# Tuning a minibinder against ribosome-binding factor A

The target was ribosome-binding factor A from Eubacteriales, or possibly one domain of it.

Target sequence: MPSNSNRIDRISEEVTRCLAELLPTVKDPRLSGPMLTVVRCEVTGDLRWCKVFLSVLGSYDEKQLKQGLKSASGFLRREVAHRLSLRYTPELIFVLDDSISRGAHISALINKLDIKPDEEDGNDADAQ

Starting binder sequence: SLSRRERILRMMARKALRVFRASMEKILRAYRKRAARRKTRRLRRLAEEVIEEVFRPYLEVARRALYSEEAERELREIKEEYVRRLN

The two are predicted to dock like this:
């Protein structure tokens, strides 16, 4: 079997499956509001970094979410290393992937309805 | 006895339903606040469109990540409930 790129792809797939099972078990309140789904992981060719692409559903504060993910990263790295029997685990970089969630689009739609209590739209001349 | 994976998937399904319902409550609240000033066909149509657009990603997660026809069905039932509550 195959070149170094195939080995990196296999590692990336294994890390994806591992993190998909681990991330839901993290009990940090900063991660508890939205639905988080691991879309894929990409390990860099030098094996120093792993980009973890996450889909996020529901309301969230991006700064708080990123802080919670940073806080959880040590635990996630240790568990990945343990489950995959890796001597060295790449550092995790979390990337919010909007491809499934459409989160920016959905947030814009919700804001059109003026979720905040004191905001009003103008009168509408529509027929009933 | 459920495997660890099955328990995690069930936990994720329950969370998806909970988070989706929270989004639906926000939409209904925003709609009702505006409708209290002036209820129009256009406002109702916009709220229905927002509900549908929010629903689609949850359906995709239930199907592609959770592999749960039950979660798909429950999401649809919640969506239909909130569409009816627009009146």
């Amino acid at each position: 079997m195959p070149s170094n790129s195939n080995r990196i792809d296999r590692i990336s797939e294994e890390v994806t499956r591992c993190l998909a099972e681990l991330l839901p078990t993290v009990k940090d309140p900063r991660l508890s509001g939205p639905m988080l789904t691991v879309v894929r992981c990409e390990v860099t060719g030098d094996l120093r970094w792993c980009k973890v692409f996450l889909s996020v559903l529901g309301s969230y504060d991006e700064k708080q979410l990123k802080q919670g993910l940073k806080s959880a990263s040590g635990f996630l790295r240790r568990e990945v290393a343990h489950r995959l029997s890796l001597r060295y685990t790449p550092e995790l970089i979390f990337v919010l992937d909007d491809s499934i969630s459409r989160g920016a689009h959905i947030s814009a739609l919700i804001n059109k309805l003026d979720i905040k209590p004191d905001e009003e739209d103008g009168n509408d001349a529509d027929a009933q | 006895s459920l495997s660890r994976r099955e328990r995690i998937l069930r936990m994720m399904a329950r969370k998806a339903l909970r988070v989706f319902r929270a989004s639906m409550e926000k939409i209904l609240r925003a709609y009702r606040k505006r409708a209290a000033r002036r209820k129009t066909r256009r406002l109702r149509r916009l709220a229905e469109e927002v509900i549908e657009e929010v629903f689609r990603p949850y359906l995709e997660v239930a199907r592609r990540a959770l592999y749960s026809e039950e979660a798909e069905r429950e999401l649809r039932e919640i969506k239909e409930e909130y569409v009816r509550r627009l009146n």

Every structure and binding outcome here was predicted by computation rather than measured.

## Candidate 1: R37S/Y58R

Given R37S/Y58R, the variant was expected to bind less well than the reference, meaning the best design so far, here the starting binder. In the binder's second helix, Tyr58 had rested against target Leu57 and hydrogen-bonded to the backbone of target Gly58. Binder Arg37, in the first helix, had no lasting partner.

The variant could not be placed reliably on the target. Replacing an aromatic ring with a charged group beside a leucine was a plausible cause, although the swaps were not tested separately.

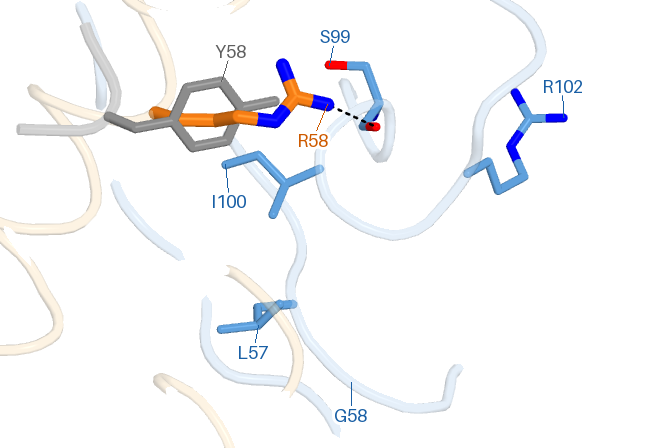
Y58R near target Leu57, Gly58 and Ile100, with the old side chain gray, the new one orange and target residues blue. Only one of the repeated predictions is pictured each time, with dashes for its possible hydrogen bonds; the description keeps to bonds found in a majority of the models.

## Candidate 2: P57L

In the model, P57L rendered the binder less sticky toward the target. Binder Pro57, in the second helix, had lain against target Ser101, whereas leucine reached target Arg102 and Ile106. A close approach between the positive charges of binder Arg56 and target Arg102 also disappeared. These changes looked helpful and did not explain the decline; perhaps proline gave the helix a shape that suited this surface.

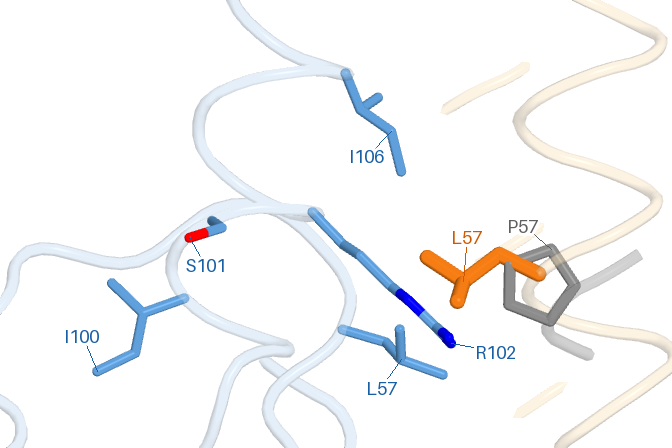
P57L beside target Ser101, Arg102 and Ile106.

## Candidate 3: K26H/R38Y

The predicted grip of the K26H/R38Y variant on the target loosened sharply. Lys26, in the binder's first helix, had hydrogen-bonded to target Ser59, while Arg38, in the loop between the binder's helices, had only grazed target Asn123. No dependable binding arrangement emerged for the variant. Both swaps replaced long, flexible, positive side chains with rings, but the sparse original contacts did not account for so large a loss.

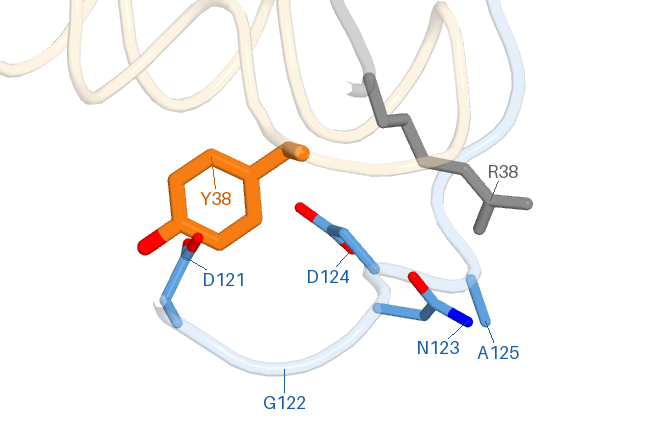
R38Y near target Asp121, Asn123 and Asp124, with the variant overlaid on the earlier design's pose.

## Candidate 4: V19L/L46F

Given V19L/L46F, the variant was expected to roughly equal the reference in binding. In the binder's first helix, Leu19 settled against target Met35, which valine had only brushed. In the second, Phe46 kept leucine's contact with target Leu113 and added target Leu109 and Lys112.

Elsewhere, binder Ala65 met target Thr37, but binder Pro57 left target Ser101 and binder Tyr58 lost its backbone hydrogen bond. The gains and losses may have cancelled, and neither swap was kept.

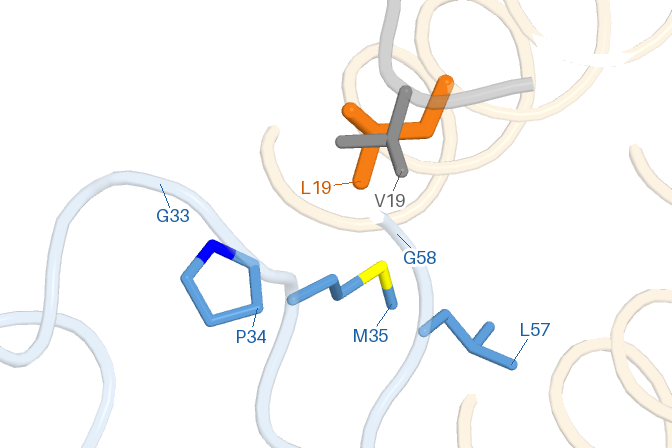
V19L among target Pro34, Met35 and Leu57.

## Candidate 5: R34N/V61D

As modelled, R34N/V61D made the binder far less sticky toward the target. Arg34, in the binder's first helix, had hydrogen-bonded to the backbone of target Lys112 and leaned on target Leu113. Val61, in the second, had covered target Leu57.

The variant's position on the target was uncertain. Asparagine may have been too short to replace arginine, and aspartate would be costly to bury against a leucine. Either could have contributed.

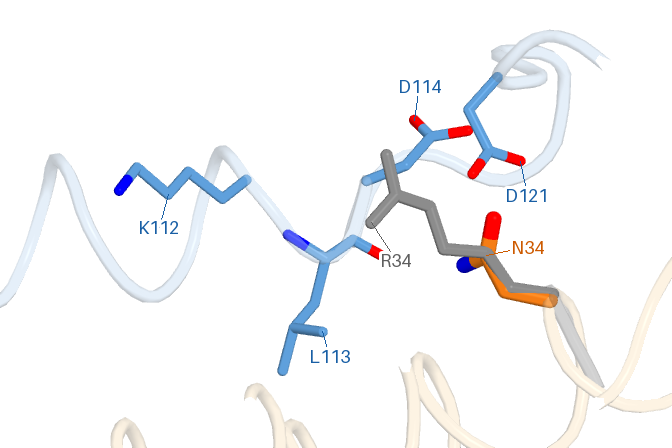
R34N near target Lys112, Leu113 and Asp114, with the variant superimposed on the earlier design's pose.

## Candidate 6: M12Q

The computed grip of the M12Q variant on the target tightened. Met12, in the binder's first helix, had nestled against target Pro24 and Met35. Glutamine preserved those contacts and added a hydrogen bond to the backbone of target Leu36.

Glutamine has about the reach of methionine but ends in an amide, so it probably helped by satisfying a backbone polar group without giving up packing. M12Q was carried forward in the new reference.

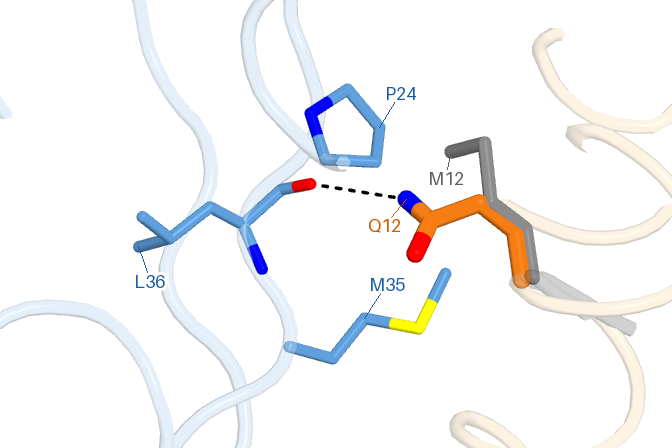
M12Q with target Pro24, Met35 and Leu36.

## Candidate 7: V50I

With V50I, the variant was expected to bind about as well as the reference. Val50, in the binder's second helix, had touched target Leu109, and the larger isoleucine also reached target Leu113. However, binder Leu46 lost its hold on target Lys112 and Leu113, while binder Ala30 and Arg42 found new partners. The added carbon seemed to redistribute packing without improving it, and valine stayed.

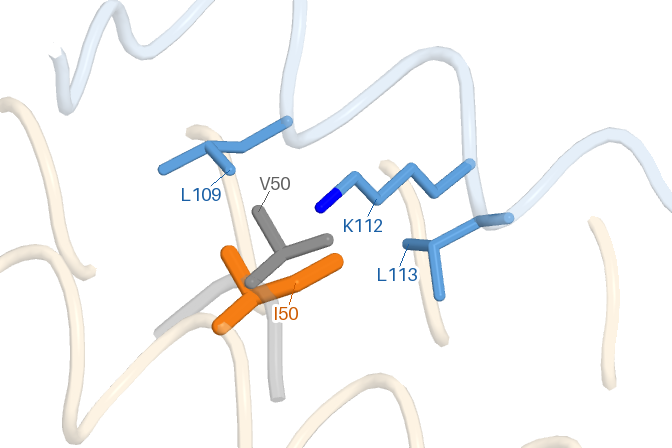
V50I next to target Leu109, Lys112 and Leu113.

## Candidate 8: R34Q/L66M

In the prediction, R34Q/L66M left the binder much less sticky toward the target. Binder Arg34 had hydrogen-bonded to the backbone of target Lys112 and Leu113 and lain along target Leu113 and Lys116. Glutamine instead touched target Ile115 and bonded to its backbone. In the binder's second helix, Leu66 had pressed against target Met35, which the new methionine scarcely reached. The lost charge, the looser packing or both could have been responsible.

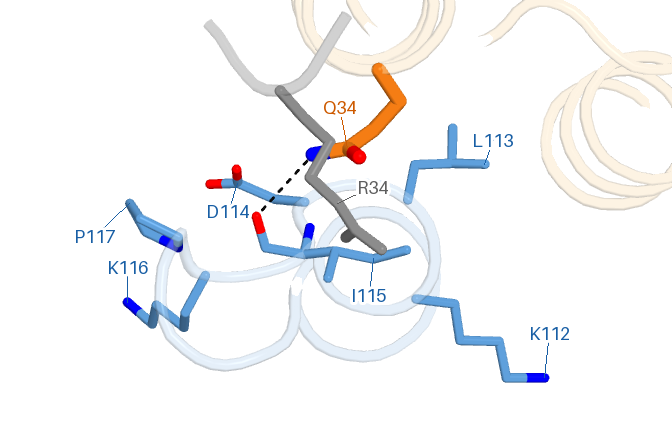
R34Q along the target stretch from Lys112 to Pro117.

## Candidate 9: K15A/R41K

The modelled grip of the K15A/R41K variant weakened greatly. Lys15, in the binder's first helix, had hydrogen-bonded to the backbone of target Ser32 and Pro34 while resting on target Met35. Alanine kept none of this. In the binder's second helix, Lys41 met target Gln128, whereas arginine had skimmed target Asp126.

The binder shifted, and new salt bridges elsewhere did not compensate. Losing lysine's long stem and hydrogen-bonding tip at position 15 was the likelier cause, though that swap was never isolated.

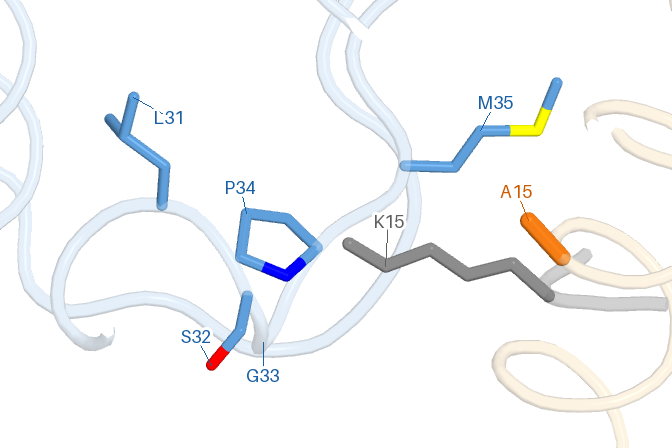
K15A beside target Ser32, Pro34 and Met35.

## Candidate 10: K26E

Given K26E, the variant was expected to roughly match the reference in binding. Despite the reversed charge, binder Glu26 still hydrogen-bonded to target Ser59, and it also touched target Ile106 and Ile110. Other contacts came and went nearby. A serine hydroxyl can both donate and accept hydrogen bonds, which may explain why either charge was tolerated. The reference was unchanged.

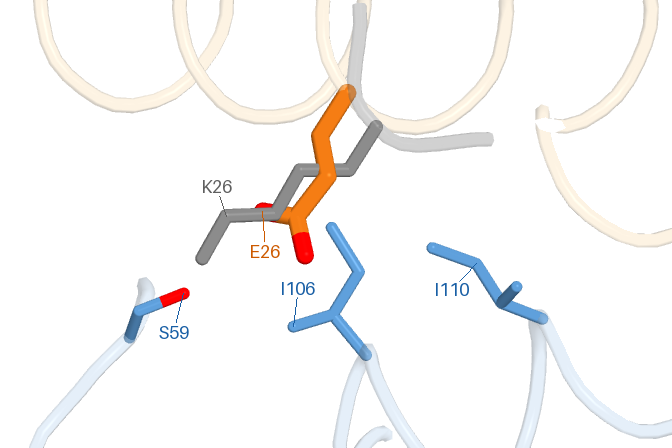
K26E with target Ser59, Ile106 and Ile110.

## Candidate 11: R4Q/R34K

In the model, R4Q/R34K rendered the binder neither appreciably more nor less sticky. Arg4, early in the binder's first helix, had sat near the like-charged target Arg83; glutamine made no persistent contact. Binder Lys34 gave up arginine's backbone hydrogen bonds and formed a salt bridge with target Asp114.

Set beside the asparagine and glutamine variants, this suggested that a long, positive side chain suited position 34, although each comparison involved a second swap. Neither change was adopted.

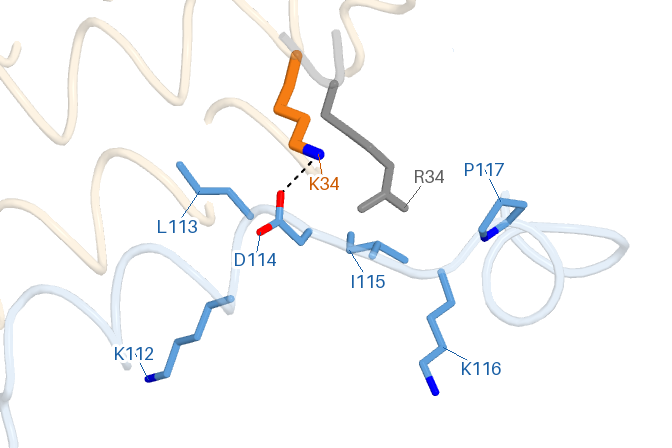
R34K near target Lys112, Leu113, Asp114 and Lys116.

## Candidate 12: L66W

The predicted grip of the L66W variant on the target loosened drastically. Where binder Leu66 had fitted against target Met35, tryptophan made only glancing contact with target Met35 and Thr37. The binder moved, and its Met11 and Gln12 came away from target Pro24. The bulky ring probably could not fit in leucine's place. Methionine had also made poor contact here, suggesting that shape mattered beyond hydrophobicity alone.

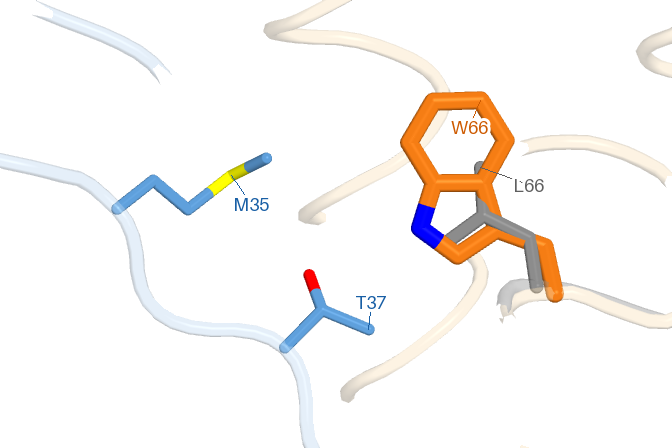
L66W near target Met35 and Thr37, with the old binder overlaid on the new pose.

## Candidate 13: Q12I/R37F

Given Q12I/R37F, the variant was expected to fall far short of the reference in binding. Binder Gln12 had contacted target Pro24, Met35 and the Leu36 backbone, while binder Arg37 had no regular partner. The variant yielded no trustworthy complex.

Isoleucine, branched close to the backbone, may have lacked the reach shared by methionine and glutamine. Yet both candidates that replaced Arg37 had failed to settle on the target, so an indirect role for that residue remained possible.

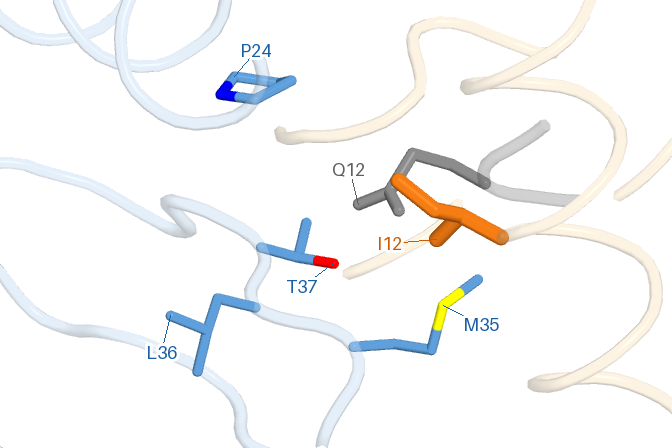
Q12I beside target Pro24, Met35, Leu36 and Thr37.

## Candidate 14: V54Y/Y58V

As computed, V54Y/Y58V made the binder less sticky toward the target. The swaps effectively moved a tyrosine one turn along the binder's second helix. Tyr54 kept valine's contact with target Ile106 and added target Gly103 and Leu109. Binder Val58 still touched target Leu57 but lost the hydrogen bond to target Gly58, and the binder shifted. Together with the first candidate, this hinted that tyrosine's ring and hydroxyl were best placed at position 58.

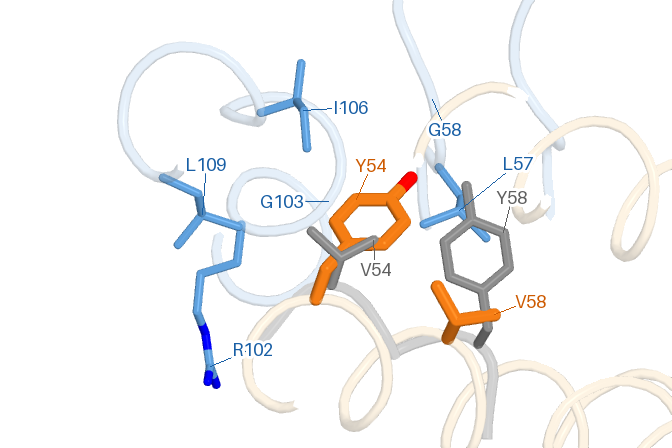
V54Y/Y58V with target Leu57, Gly58, Gly103, Ile106 and Leu109.

## Candidate 15: A16L/K39P

The modelled grip of the A16L/K39P variant on the target tightened. In the binder's first helix, Leu16 lay against target Met35, as alanine had. Neither lysine nor proline at binder loop position 39 engaged the target consistently.

Leucine may have covered the methionine more fully, or proline may have stiffened the loop; the contacts did not decide between these. Binder Gln12 lost its bond to target Leu36, so that bond was apparently dispensable in this setting. Both swaps joined M12Q in the reference.

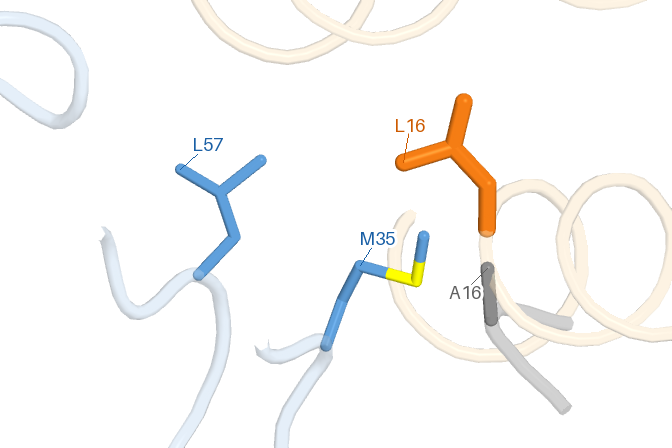
A16L next to target Met35 and Leu57.

## Candidate 16: K26E/A65F

Given K26E/A65F, the variant was expected to surpass the reference in binding. Ala65, in the binder's second helix, had hardly reached target Thr37, whereas phenylalanine spread across target Thr37, Val39 and Ile100. Binder Glu26 retained the hydrogen bond to target Ser59 and added contact with target Ile106. The binder repositioned, its Arg34 trading backbone bonds for a salt bridge to target Asp114 and its Arg38 pairing with target Glu120.

Because K26E alone had made little difference in an earlier reference, the ring's coverage of a largely nonpolar patch was the likelier source of the gain. Both swaps were carried forward.

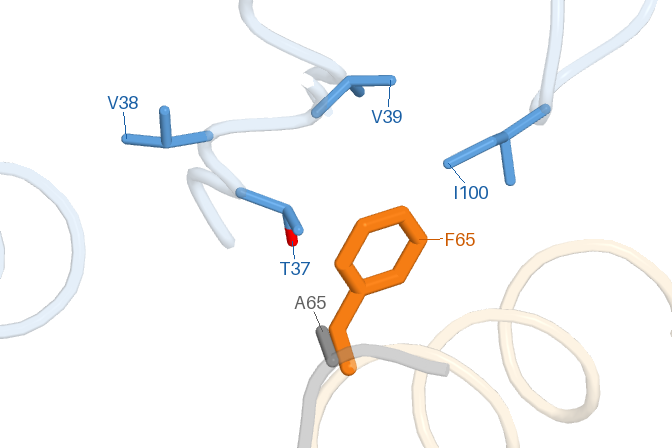
A65F with target Thr37, Val38, Val39 and Ile100.

## Candidate 17: R4I/L46Y

In the prediction, R4I/L46Y left the binder about as sticky as before. Isoleucine at binder position 4 removed the positive charge near target Arg83 but found no stable partner. Binder Tyr46 rested on target Ile115, just as leucine had, and binder Thr40 picked up target Asp124. Once again, relieving the apparent repulsion brought no evident benefit, perhaps because water already screened it. The reference stood.

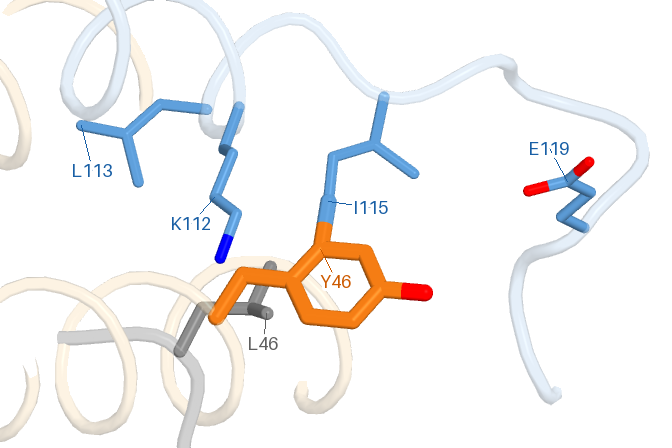
L46Y near target Lys112, Leu113, Ile115 and Glu119.

## Candidate 18: E26I/F65G

The computed grip of the E26I/F65G variant slackened severely. Binder Ile26 stayed against target Ile106 but could not keep the hydrogen bond to target Ser59. Binder Gly65 lost all of phenylalanine's packing with target Thr37, Val39 and Ile100, and glycine also tends to destabilize helices. The result fitted an important role for the ring, although the missing hydrogen bond could have shared the blame.

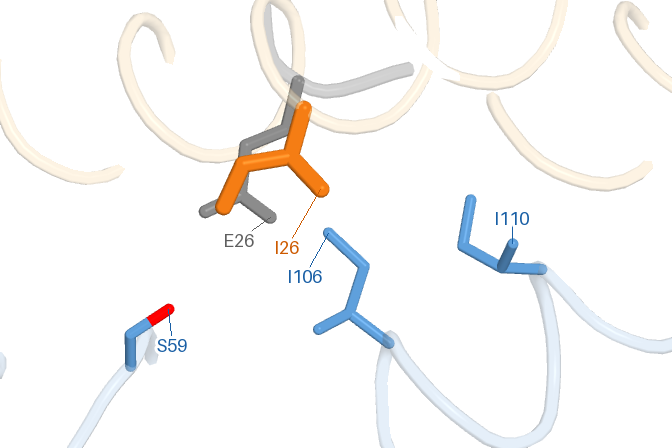
E26I beside target Ser59, Ile106 and Ile110.

## Candidate 19: R5Q/L46H

With R5Q/L46H, the variant was expected to bind on a par with the reference. At position 5 of the binder's first helix, arginine and glutamine alike only brushed target Glu21. Binder His46 preserved leucine's contact with target Ile115. New contacts from binder Arg42 to target Glu120 and from binder Val61 to target Ile100 brought no clear advantage. Both swapped positions appeared permissive, and neither change was kept.

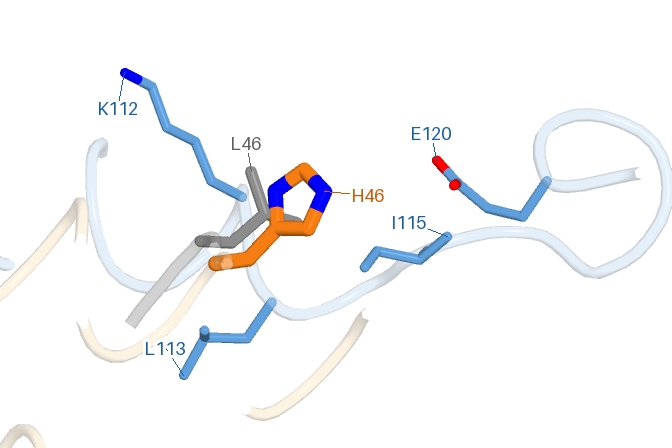
L46H near target Lys112, Leu113, Ile115 and Glu120.

## The resulting design

The best design was candidate 16, which carried M12Q/A16L/K26E/K39P/A65F. It was predicted to bind far better than the starting binder, and its interface was modelled with confidence.

Final binder sequence: SLSRRERILRMQARKLLRVFRASMEEILRAYRKRAARRPTRRLRRLAEEVIEEVFRPYLEVARRFLYSEEAERELREIKEEYVRRLN

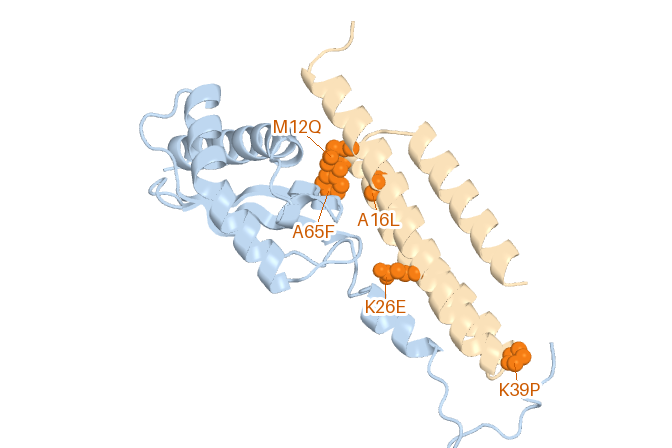
The whole final complex, with the target pale blue, the binder pale orange and side chains that differ from the start as orange spheres.

## What this target wanted from a binder

The predictions favored close packing around target Met35, supplied by binder Gln12, Lys15, Leu16 and Leu66. Glutamine at 12 was the only swap to improve predicted binding by itself. Lysine at 15 combined packing with backbone hydrogen bonds, and leucine fitted best of the residues tried at 66. Leucine at 16 and proline at 39 were supported only as a pair.

Along the binder's second helix, the models favored phenylalanine at 65 over target Thr37, Val39 and Ile100, with proline at 57, tyrosine at 58 and nonpolar valine at 61 gathered around target Leu57. Binder position 26 accepted either lysine or glutamate as a partner for target Ser59. Position 34 fared best with a long, positive side chain near target Leu113 and Asp114. Binder positions 4, 5, 19, 46 and 50 tolerated the swaps tried but offered no clear gain.

The predictions argued most directly against leucine at binder position 57 and tryptophan at 66. Paired swaps also cautioned against stripping the side chain from 15 or 65, putting isoleucine at 12, replacing Tyr58, removing the charge at 34, or placing a charge against target Leu57. Extra contacts alone were a poor guide, since several candidates gained them while predicted binding stayed level or fell.